The starting design was an 80-residue helical minibinder directed against a bacterial YcfA-like protein.

Target sequence: MHRLNKIQKILKTYKLQVVNTKKGKHPFKVKGIILGTTRHHTYPLKVHGKNPEISKSYLNGIIEEFNLPGNAFTT

Starting design: MSEEERAEELLERATEEFWNLLDELSEEEMREVAPEVMAVIDRILNAEELSAEAKVELARAVGRFVRRIRAARRRRRRAQ

This is the structural model for those sequences.
């Protein structure tokens, strides 16, 4: 399991940013260009707190939505 | 508010405007500016390590980029 701050470091290597909107029930979003394309995409994270744990299902969702390699978060 | 906090706020606002711009662009428009967009993204993602002064400079550069693209879009629409 990974916490958000570790996930942010990995996402930077794929040019993806975690944004905190400070509004609504789901303030964190992953934003960036889908790998291998020119399409901008936003994937909401339904998590709370400063540095929440990010579930495997969310990590798999990020991999799918942004075309990341399946082993992006395995380290 | 400290100098570091003010710089962070300016950069956060510029970054938000940048992402809003990307939501406005068509796929065709995005292809036209993709290299510049990717360079801006790289700078934003590596901004944590910047001084307050450098963060303010980056925020201003991002703002200029956003304004330039929006101006070009307005000119194209008038010409159509």
């Amino acid at each position: 399991m990974h916490r958000l701050n570790k996930i942010q470091k990995i996402l930077k290597t794929y040019k993806l940013q975690v944004v905190n909107t400070k509004k609504g029930k789901h303030p964190f979003k992953v934003k960036g260009i889908i790998l291998g394309t020119t399409r901008h995409h936003t994937y909401p994270l339904k998590v709370h707190g400063k540095n929440p744990e990010i579930s495997k299902s969310y990590l798999n969702g990020i991999i799918e939505e942004f075309n990341l390699p399946g082993n992006a978060f395995t380290t | 508010m400290s100098e570091e906090e003010r710089a962070e706020e300016l950069l956060e606002r510029a970054t938000e405007e940048f992402w809003n711009l990307l939501d406005e662009l068509s796929e065709e428009e995005m292809r036209e500016v993709a290299p510049e967009v990717m360079a801006v993204i790289d700078r934003i993602l590596n901004a944590e390590e910047l001084s307050a002064e450098a963060k303010v400079e980056l925020a201003r550069a991002v703002g200029r980029f956003v304004r330039r693209i929006r101006a070009a879009r307005r000119r194209r629409r008038r010409a159509q």

All structures and binding outcomes described here were computed, and none was measured.

The binder rested on the target through its first two helices. On helix 1, W19 hydrogen-bonded to target Q17 and lay against target K31, G32 and H40, while L22 and D23 also met that histidine. On helix 2, M30, R31 and M38 together covered target I33 and T38, and M38 and I41 leaned on target K15. Binder L45 sat among target K12, K15, L16 and Q17. Three acidic binder residues, E27, D42 and E48, formed salt bridges with target R39, K15 and K12, respectively.

Each design was made by mutating the best binder so far, termed the template, and was compared with it.

## Design 1: E27K

The E27K variant's predicted affinity for the target was roughly maintained. On helix 2, the glutamate had formed a salt bridge with target R39, and the lysine instead placed a positive charge near that arginine. Tolerance of this reversal suggested that the bridge contributed little in the starting design, which remained the template.

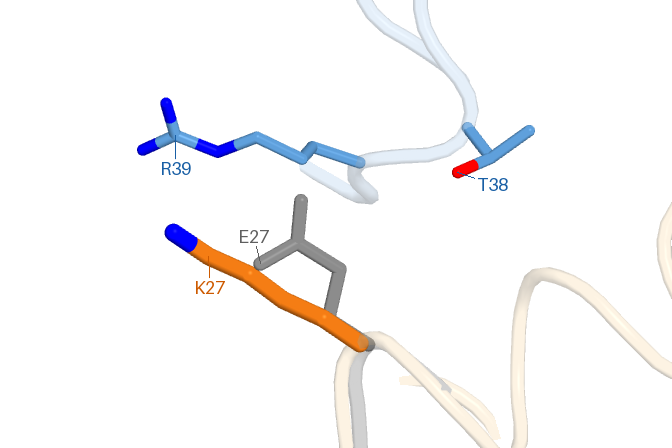
E27K beside target T38 and R39, with the old side chain in gray, the new one in orange and target residues in blue. Dashes in these pictures mark polar contacts in a single prediction; the text follows the consensus of the predictions, so the two can differ.

## Design 2: D42S

In silico, D42S did not appreciably alter affinity. The salt bridge from this helix 2 position to target K15 became a hydrogen bond to the same lysine. A neutral polar partner apparently served about as well as a charged one. The mutation was not carried forward.

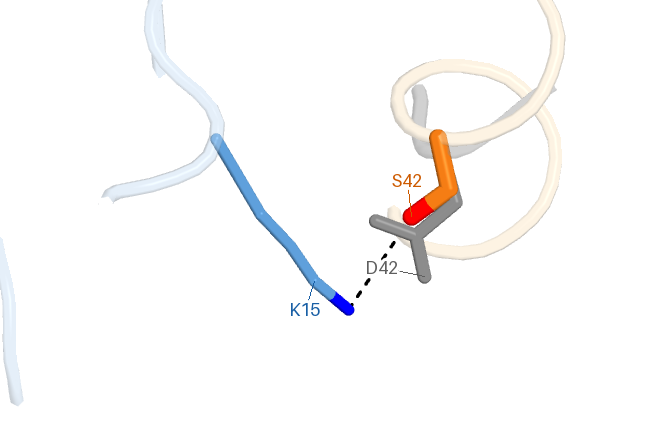
D42S next to target K15.

## Design 3: E27D, M30Y and L45G

Together, E27D, M30Y and L45G were estimated to diminish binding sharply. In the template, these helix 2 positions had supplied the bridge to target R39, the contact with target I33 and T38, and the packing around target K15, respectively. The variant could not be placed reliably on the target. Glycine removes the leucine side chain and tends to destabilize helices, and tyrosine adds bulk, but the three effects could not be separated.

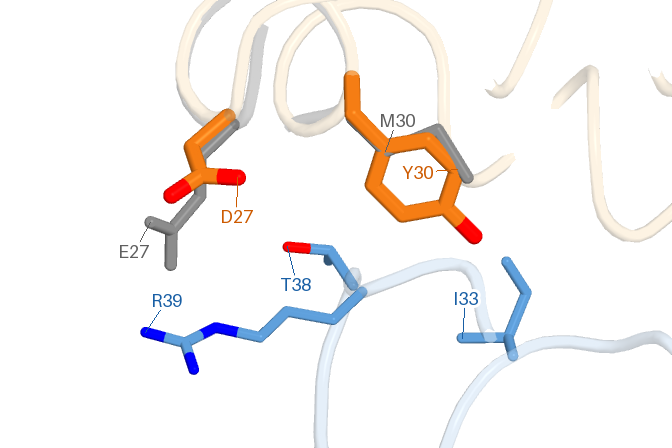
M30Y and E27D near target I33, T38 and R39, with the variant overlaid on the template's pose.

## Design 4: E12K, L22M and E48Q

The binder with E12K, L22M and E48Q was predicted to be comparable to the template. On helix 1, position 12 had only grazed target K22 and now set a like charge near it, while methionine preserved the leucine's contact with target H40. On helix 2, glutamine gave up the salt bridge to target K12. A new bridge between binder D23 and target K31 may have offset that loss. The template was retained.

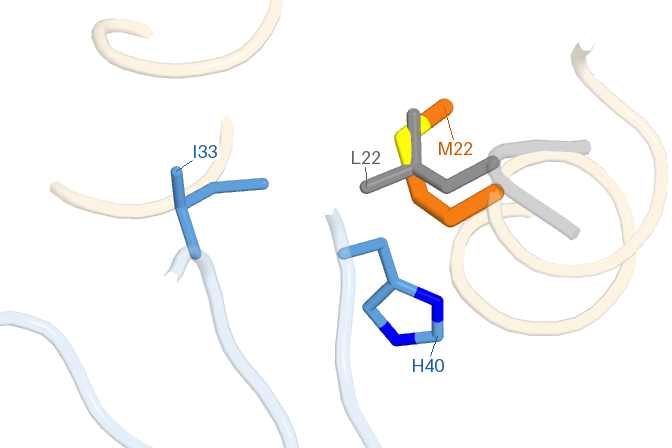
L22M alongside target I33 and H40.

## Design 5: I41D

When I41D was evaluated, the result was a far looser predicted binder than the template. The helix 2 isoleucine had rested against target K15, and no dependable binding mode emerged with aspartate. Although an acid can pair with the tip of a lysine, this position probably needed nonpolar contact with its hydrocarbon stem, where a carboxylate would be costly to bury.

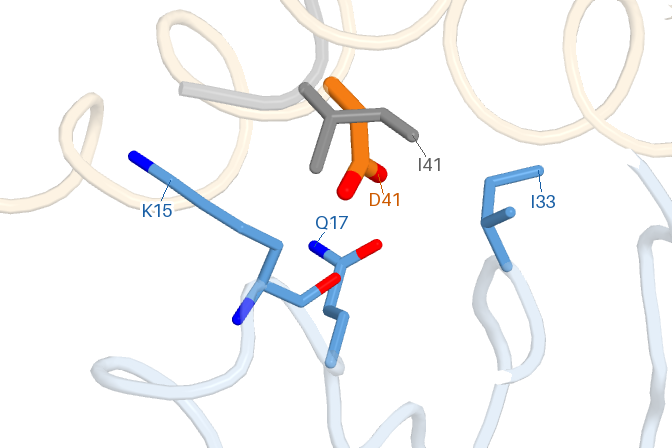
I41D with target K15, Q17 and I33.

## Design 6: S26T and R78A

The computed affinity of the variant with S26T and R78A stayed about the same. Neither binder position 26, in a loop, nor position 78, on helix 3, made persistent contact with the target before or after mutation, consistent with the neutral result. Neither mutation was kept.

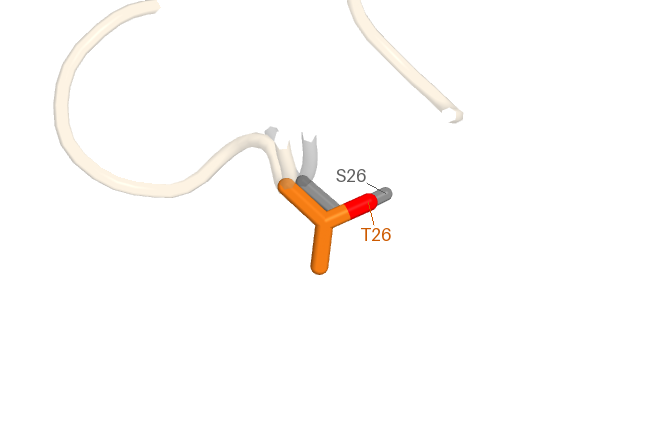
S26T, with no target residue near enough to be drawn.

## Design 7: W19T and A34H

In silico, W19T with A34H lowered affinity greatly. The helix 1 tryptophan had spanned target K31, G32 and H40 and hydrogen-bonded to target Q17, whereas the helix 2 alanine had just brushed target T38. The variant's placement was uncertain. Threonine cannot cover a strand surface as an indole ring does, which offered a likely explanation, although crowding by the histidine could also have contributed.

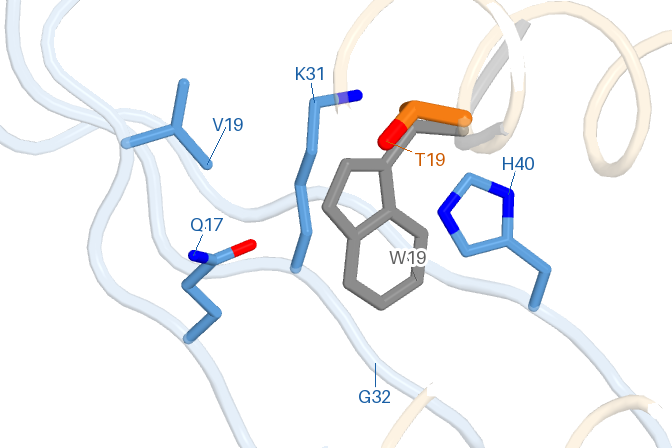
W19T superimposed on the template's pose, with target Q17, V19, K31, G32 and H40.

## Design 8: M30A

M30A was estimated to boost binding. The helix 2 methionine had lain against target I33 and T38, and the alanine retained only a glancing contact with the threonine. However, binder A34, one turn along, now packed against target T38. Trimming the side chain may have let the helix settle more comfortably against this target loop. This design became the template.

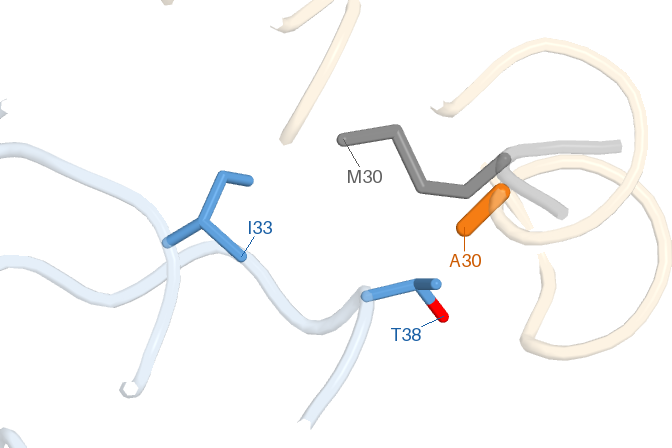
M30A beside target I33 and T38.

## Design 9: L10E and R31E

The binder carrying L10E and R31E was predicted to be much weaker than the template. L10, on helix 1, had made no lasting target contact, and R31, on helix 2, had only skimmed target T38. No reliable complex was obtained. Replacing leucine with a charge might have disturbed the binder's own fold, and the reversal at position 31 might also have been harmful, but this design did not distinguish the two.

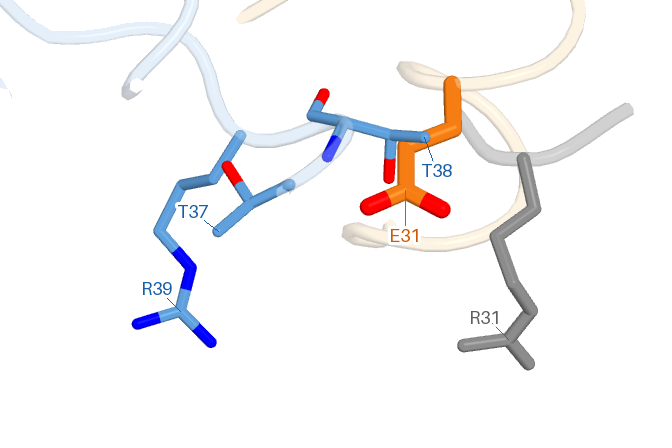
R31E laid onto the template's pose, near target T37, T38 and R39.

## Design 10: R31Q and L45Q

Evaluation of R31Q with L45Q, both on helix 2, gave a much looser modelled binder. Position 31 kept its marginal contact with target T38. Binder Q45 preserved the backbone hydrogen bond to target K12 and the packing against target K12 and K15, but it lost contact with target Q17 and hydrogen-bonded to the backbone of target L16. That polar bond may have been a poor exchange for the leucine's nonpolar fit, though losing the arginine could also have mattered.

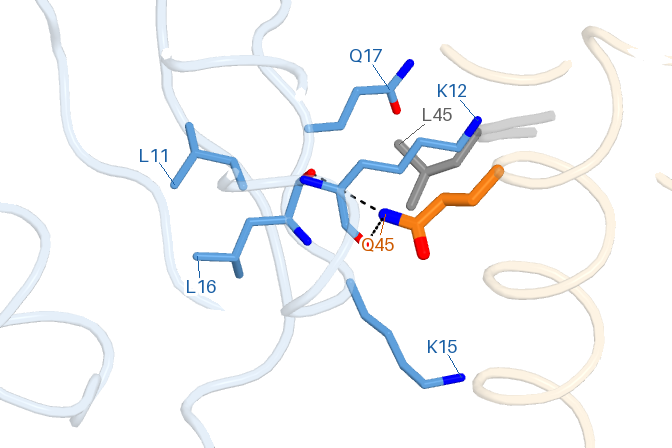
L45Q among target L11, K12, K15, L16 and Q17.

## Design 11: A30I, R31K and L45A

Predicted affinity decreased steeply with A30I, R31K and L45A. Binder positions 30 and 31 had lightly touched target T38, while L45 had fitted against target K12, K15 and Q17. The new contacts could not be established. Alanine would leave much of the leucine's space empty, and isoleucine restored bulk where trimming had helped, but no single mutation could be blamed.

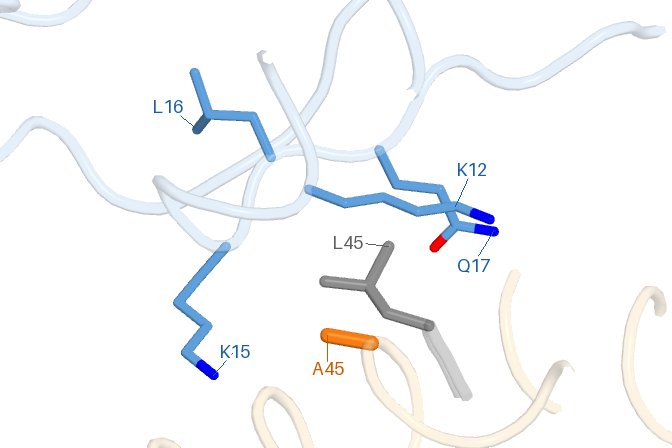
L45A with target K12, K15, L16 and Q17.

## Design 12: L45H

In silico, L45H alone reduced affinity severely. The leucine had nestled against target K12, K15 and Q17, and the histidine variant had no well-defined bound position. This result isolated position 45 and suggested that a flat, polar ring could not replace a branched aliphatic group against the stems of those target side chains.

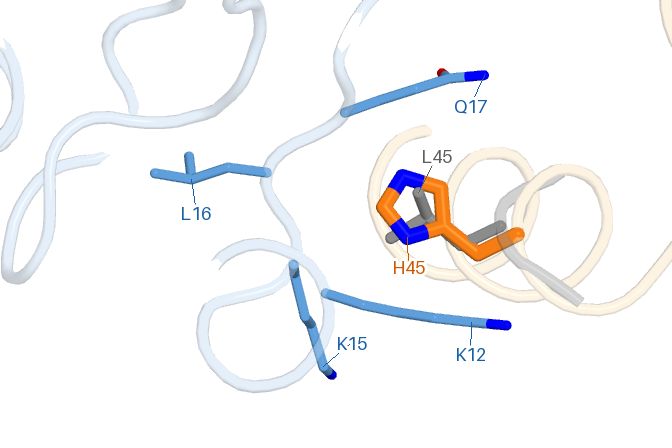
L45H amid target K12, K15, L16 and Q17.

## Design 13: L22V, D23E and A39V

The combination of L22V, D23E and A39V was estimated to strengthen binding. On helix 1, valine kept the contact with target H40. Binder D23 had hydrogen-bonded to that histidine, whereas the longer E23 lay against it, formed a salt bridge with target K31 and hydrogen-bonded to target T42. Position 39, on helix 2, remained without regular target contact.

Elsewhere, binder E12 gained a bridge to target K22, and binder W19 lost its contact with target H40. The glutamate's extra reach at position 23 was a plausible source of the gain, but it was not tested alone. All three mutations entered the template.

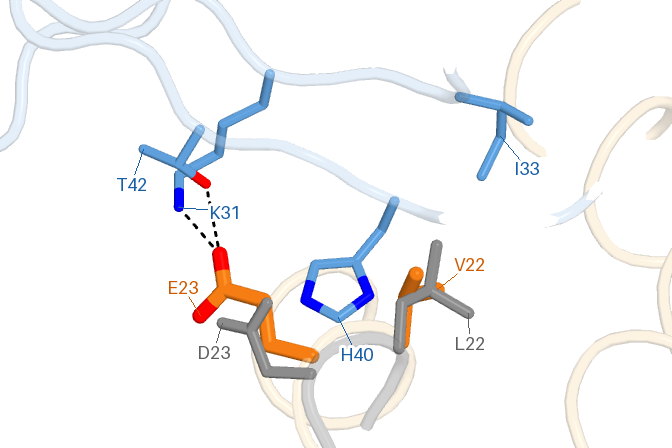
D23E and L22V with target K31, I33, H40 and T42.

## Design 14: R31E

With R31E as its only mutation, the binder was predicted to be far weaker than the template. The arginine had scarcely reached target T38, yet the variant could not be positioned with confidence. The reversal was therefore damaging by itself, which so slight a contact did not explain. One possibility was repulsion from nearby acidic residues on the binder's own helix 2.

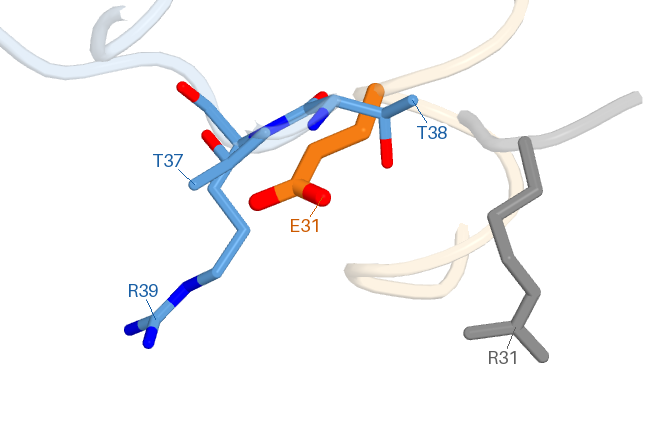
R31E and target T37, T38 and R39, shown in the template's pose.

## Design 15: M1P

When M1P was assessed, the resulting binder was computed to be far looser than the template. The methionine, in the N-terminal loop, had made no sustained contact with the target, and the proline variant yielded no trustworthy complex. The contacts offered no explanation.

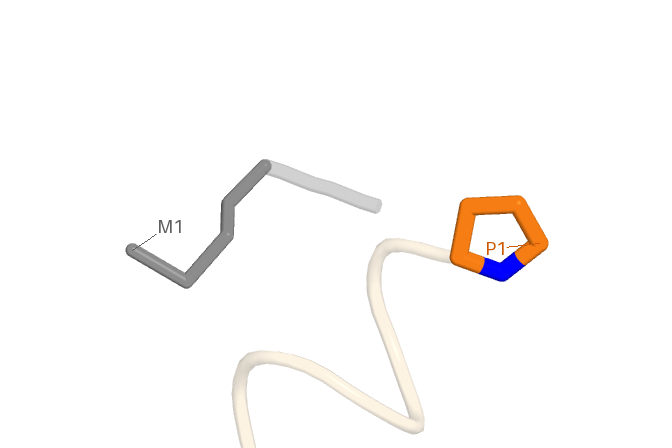
M1P overlaid on the template's pose, with no target residue close enough to show.

## Design 16: R31E and R43A

The expected affinity of the variant with R31E and R43A fell sharply. Of these helix 2 arginines, only R31 had touched the target, lightly at T38, and the variant's binding mode was unresolved. Because R31E alone had already caused a large predicted loss, this design showed only that R43A did not rescue it.

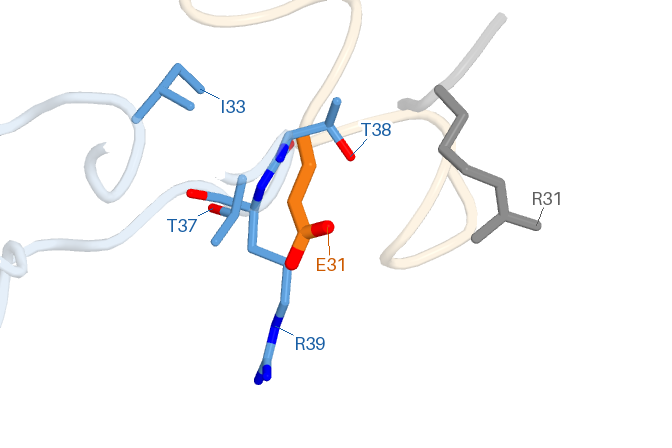
R31E superimposed on the template's pose, beside target I33, T37, T38 and R39.

## Design 17: E27D and L50G

In silico, E27D with L50G raised affinity. In this template, binder E27 made only a faint contact with target R39, and the shorter aspartate restored the salt bridge. Binder loop position 50 had no stable target contact in either form, and binder L45 lost its backbone hydrogen bond to target K12.

The bridge may have helped, although the earlier tolerance of E27K argued for caution, and glycine may instead have eased the turn after helix 2. Both mutations were carried into the template.

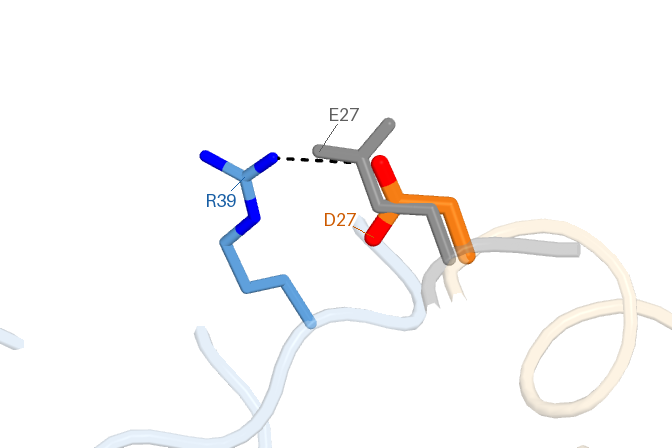
E27D next to target R39.

## Design 18: E12N, I44V and L45S

E12N, I44V and L45S were together estimated to weaken binding greatly. Binder E12 had bridged to target K22, I44 had grazed target Q17, and L45 had packed among target K12, K15, L16 and Q17. No credible bound arrangement was found. A small polar residue at position 45 fitted the pattern of earlier losses, though the other mutations may have added to the cost.

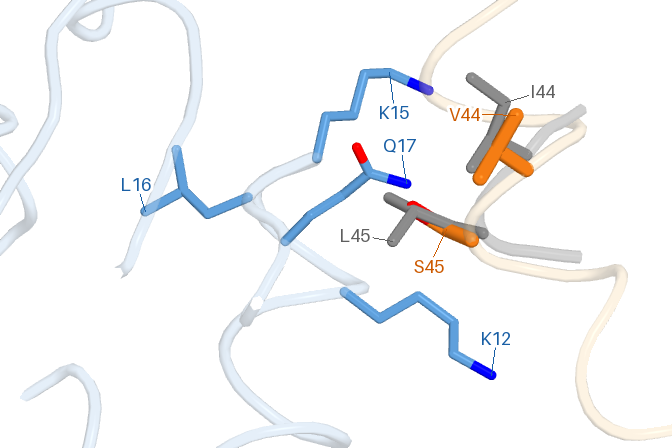
L45S and I44V with target K12, K15, L16 and Q17.

## Design 19: E23D and L45Q

The binder with E23D and L45Q was predicted to be much weaker than the template. Binder E23 had paired with target K31 and lain against target H40, while L45 had filled its site beside target K15. The variant's contacts were uncertain. Aspartate shortened the reach of one position and glutamine made the other polar, and either could have contributed.

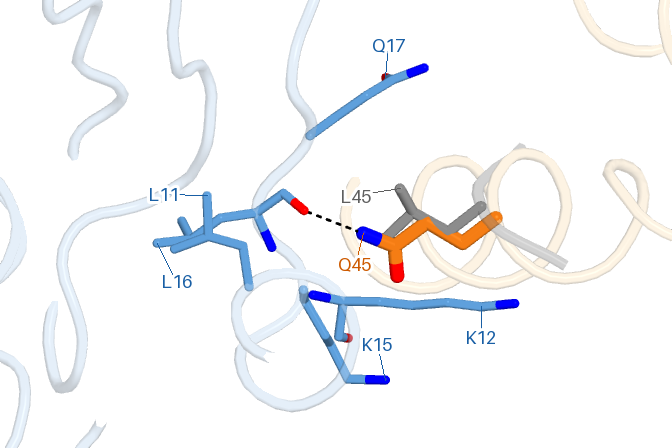
L45Q near target L11, K12, K15, L16 and Q17.

## Final design and interface preferences

Design 17 was the best overall, with a confidently modelled interface and far better predicted binding than the starting design. It carried L22V, D23E, E27D, M30A, A39V and L50G.

Final design: MSEEERAEELLERATEEFWNLVEELSDEEAREVAPEVMVVIDRILNAEEGSAEAKVELARAVGRFVRRIRAARRRRRRAQ

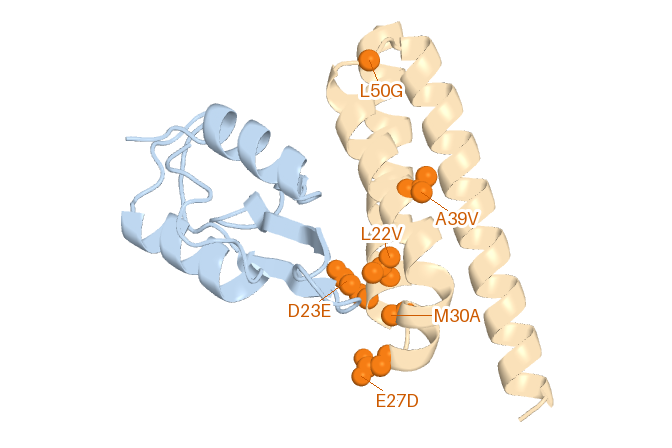
The final complex, with the target in pale blue, the binder in pale orange and side chains that differ from the start as orange spheres.

The predictions favored a nonpolar core of contacts: binder L45 among target K12, K15, L16 and Q17, binder I41 and M38 against target K15, and the large aromatic W19 across the target's strands. Single mutations supported the need for aliphatic side chains at positions 41 and 45. The evidence for W19 came from a double mutant, and M38 was never varied.

Around this core, they favored acidic residues facing the target's basic ones, with binder E12, E23, D27, D42 and E48 paired with target K22, K31, R39, K15 and K12, respectively. Several of these pairs appeared individually dispensable. Beside target T38, a small alanine was preferred to methionine at binder position 30, while position 22 accepted leucine, methionine or valine against target H40.

The predictions argued against small or polar replacements for binder L45, a small residue in place of W19, an acid at position 41 or 31 and, for reasons the contacts did not reveal, proline at position 1.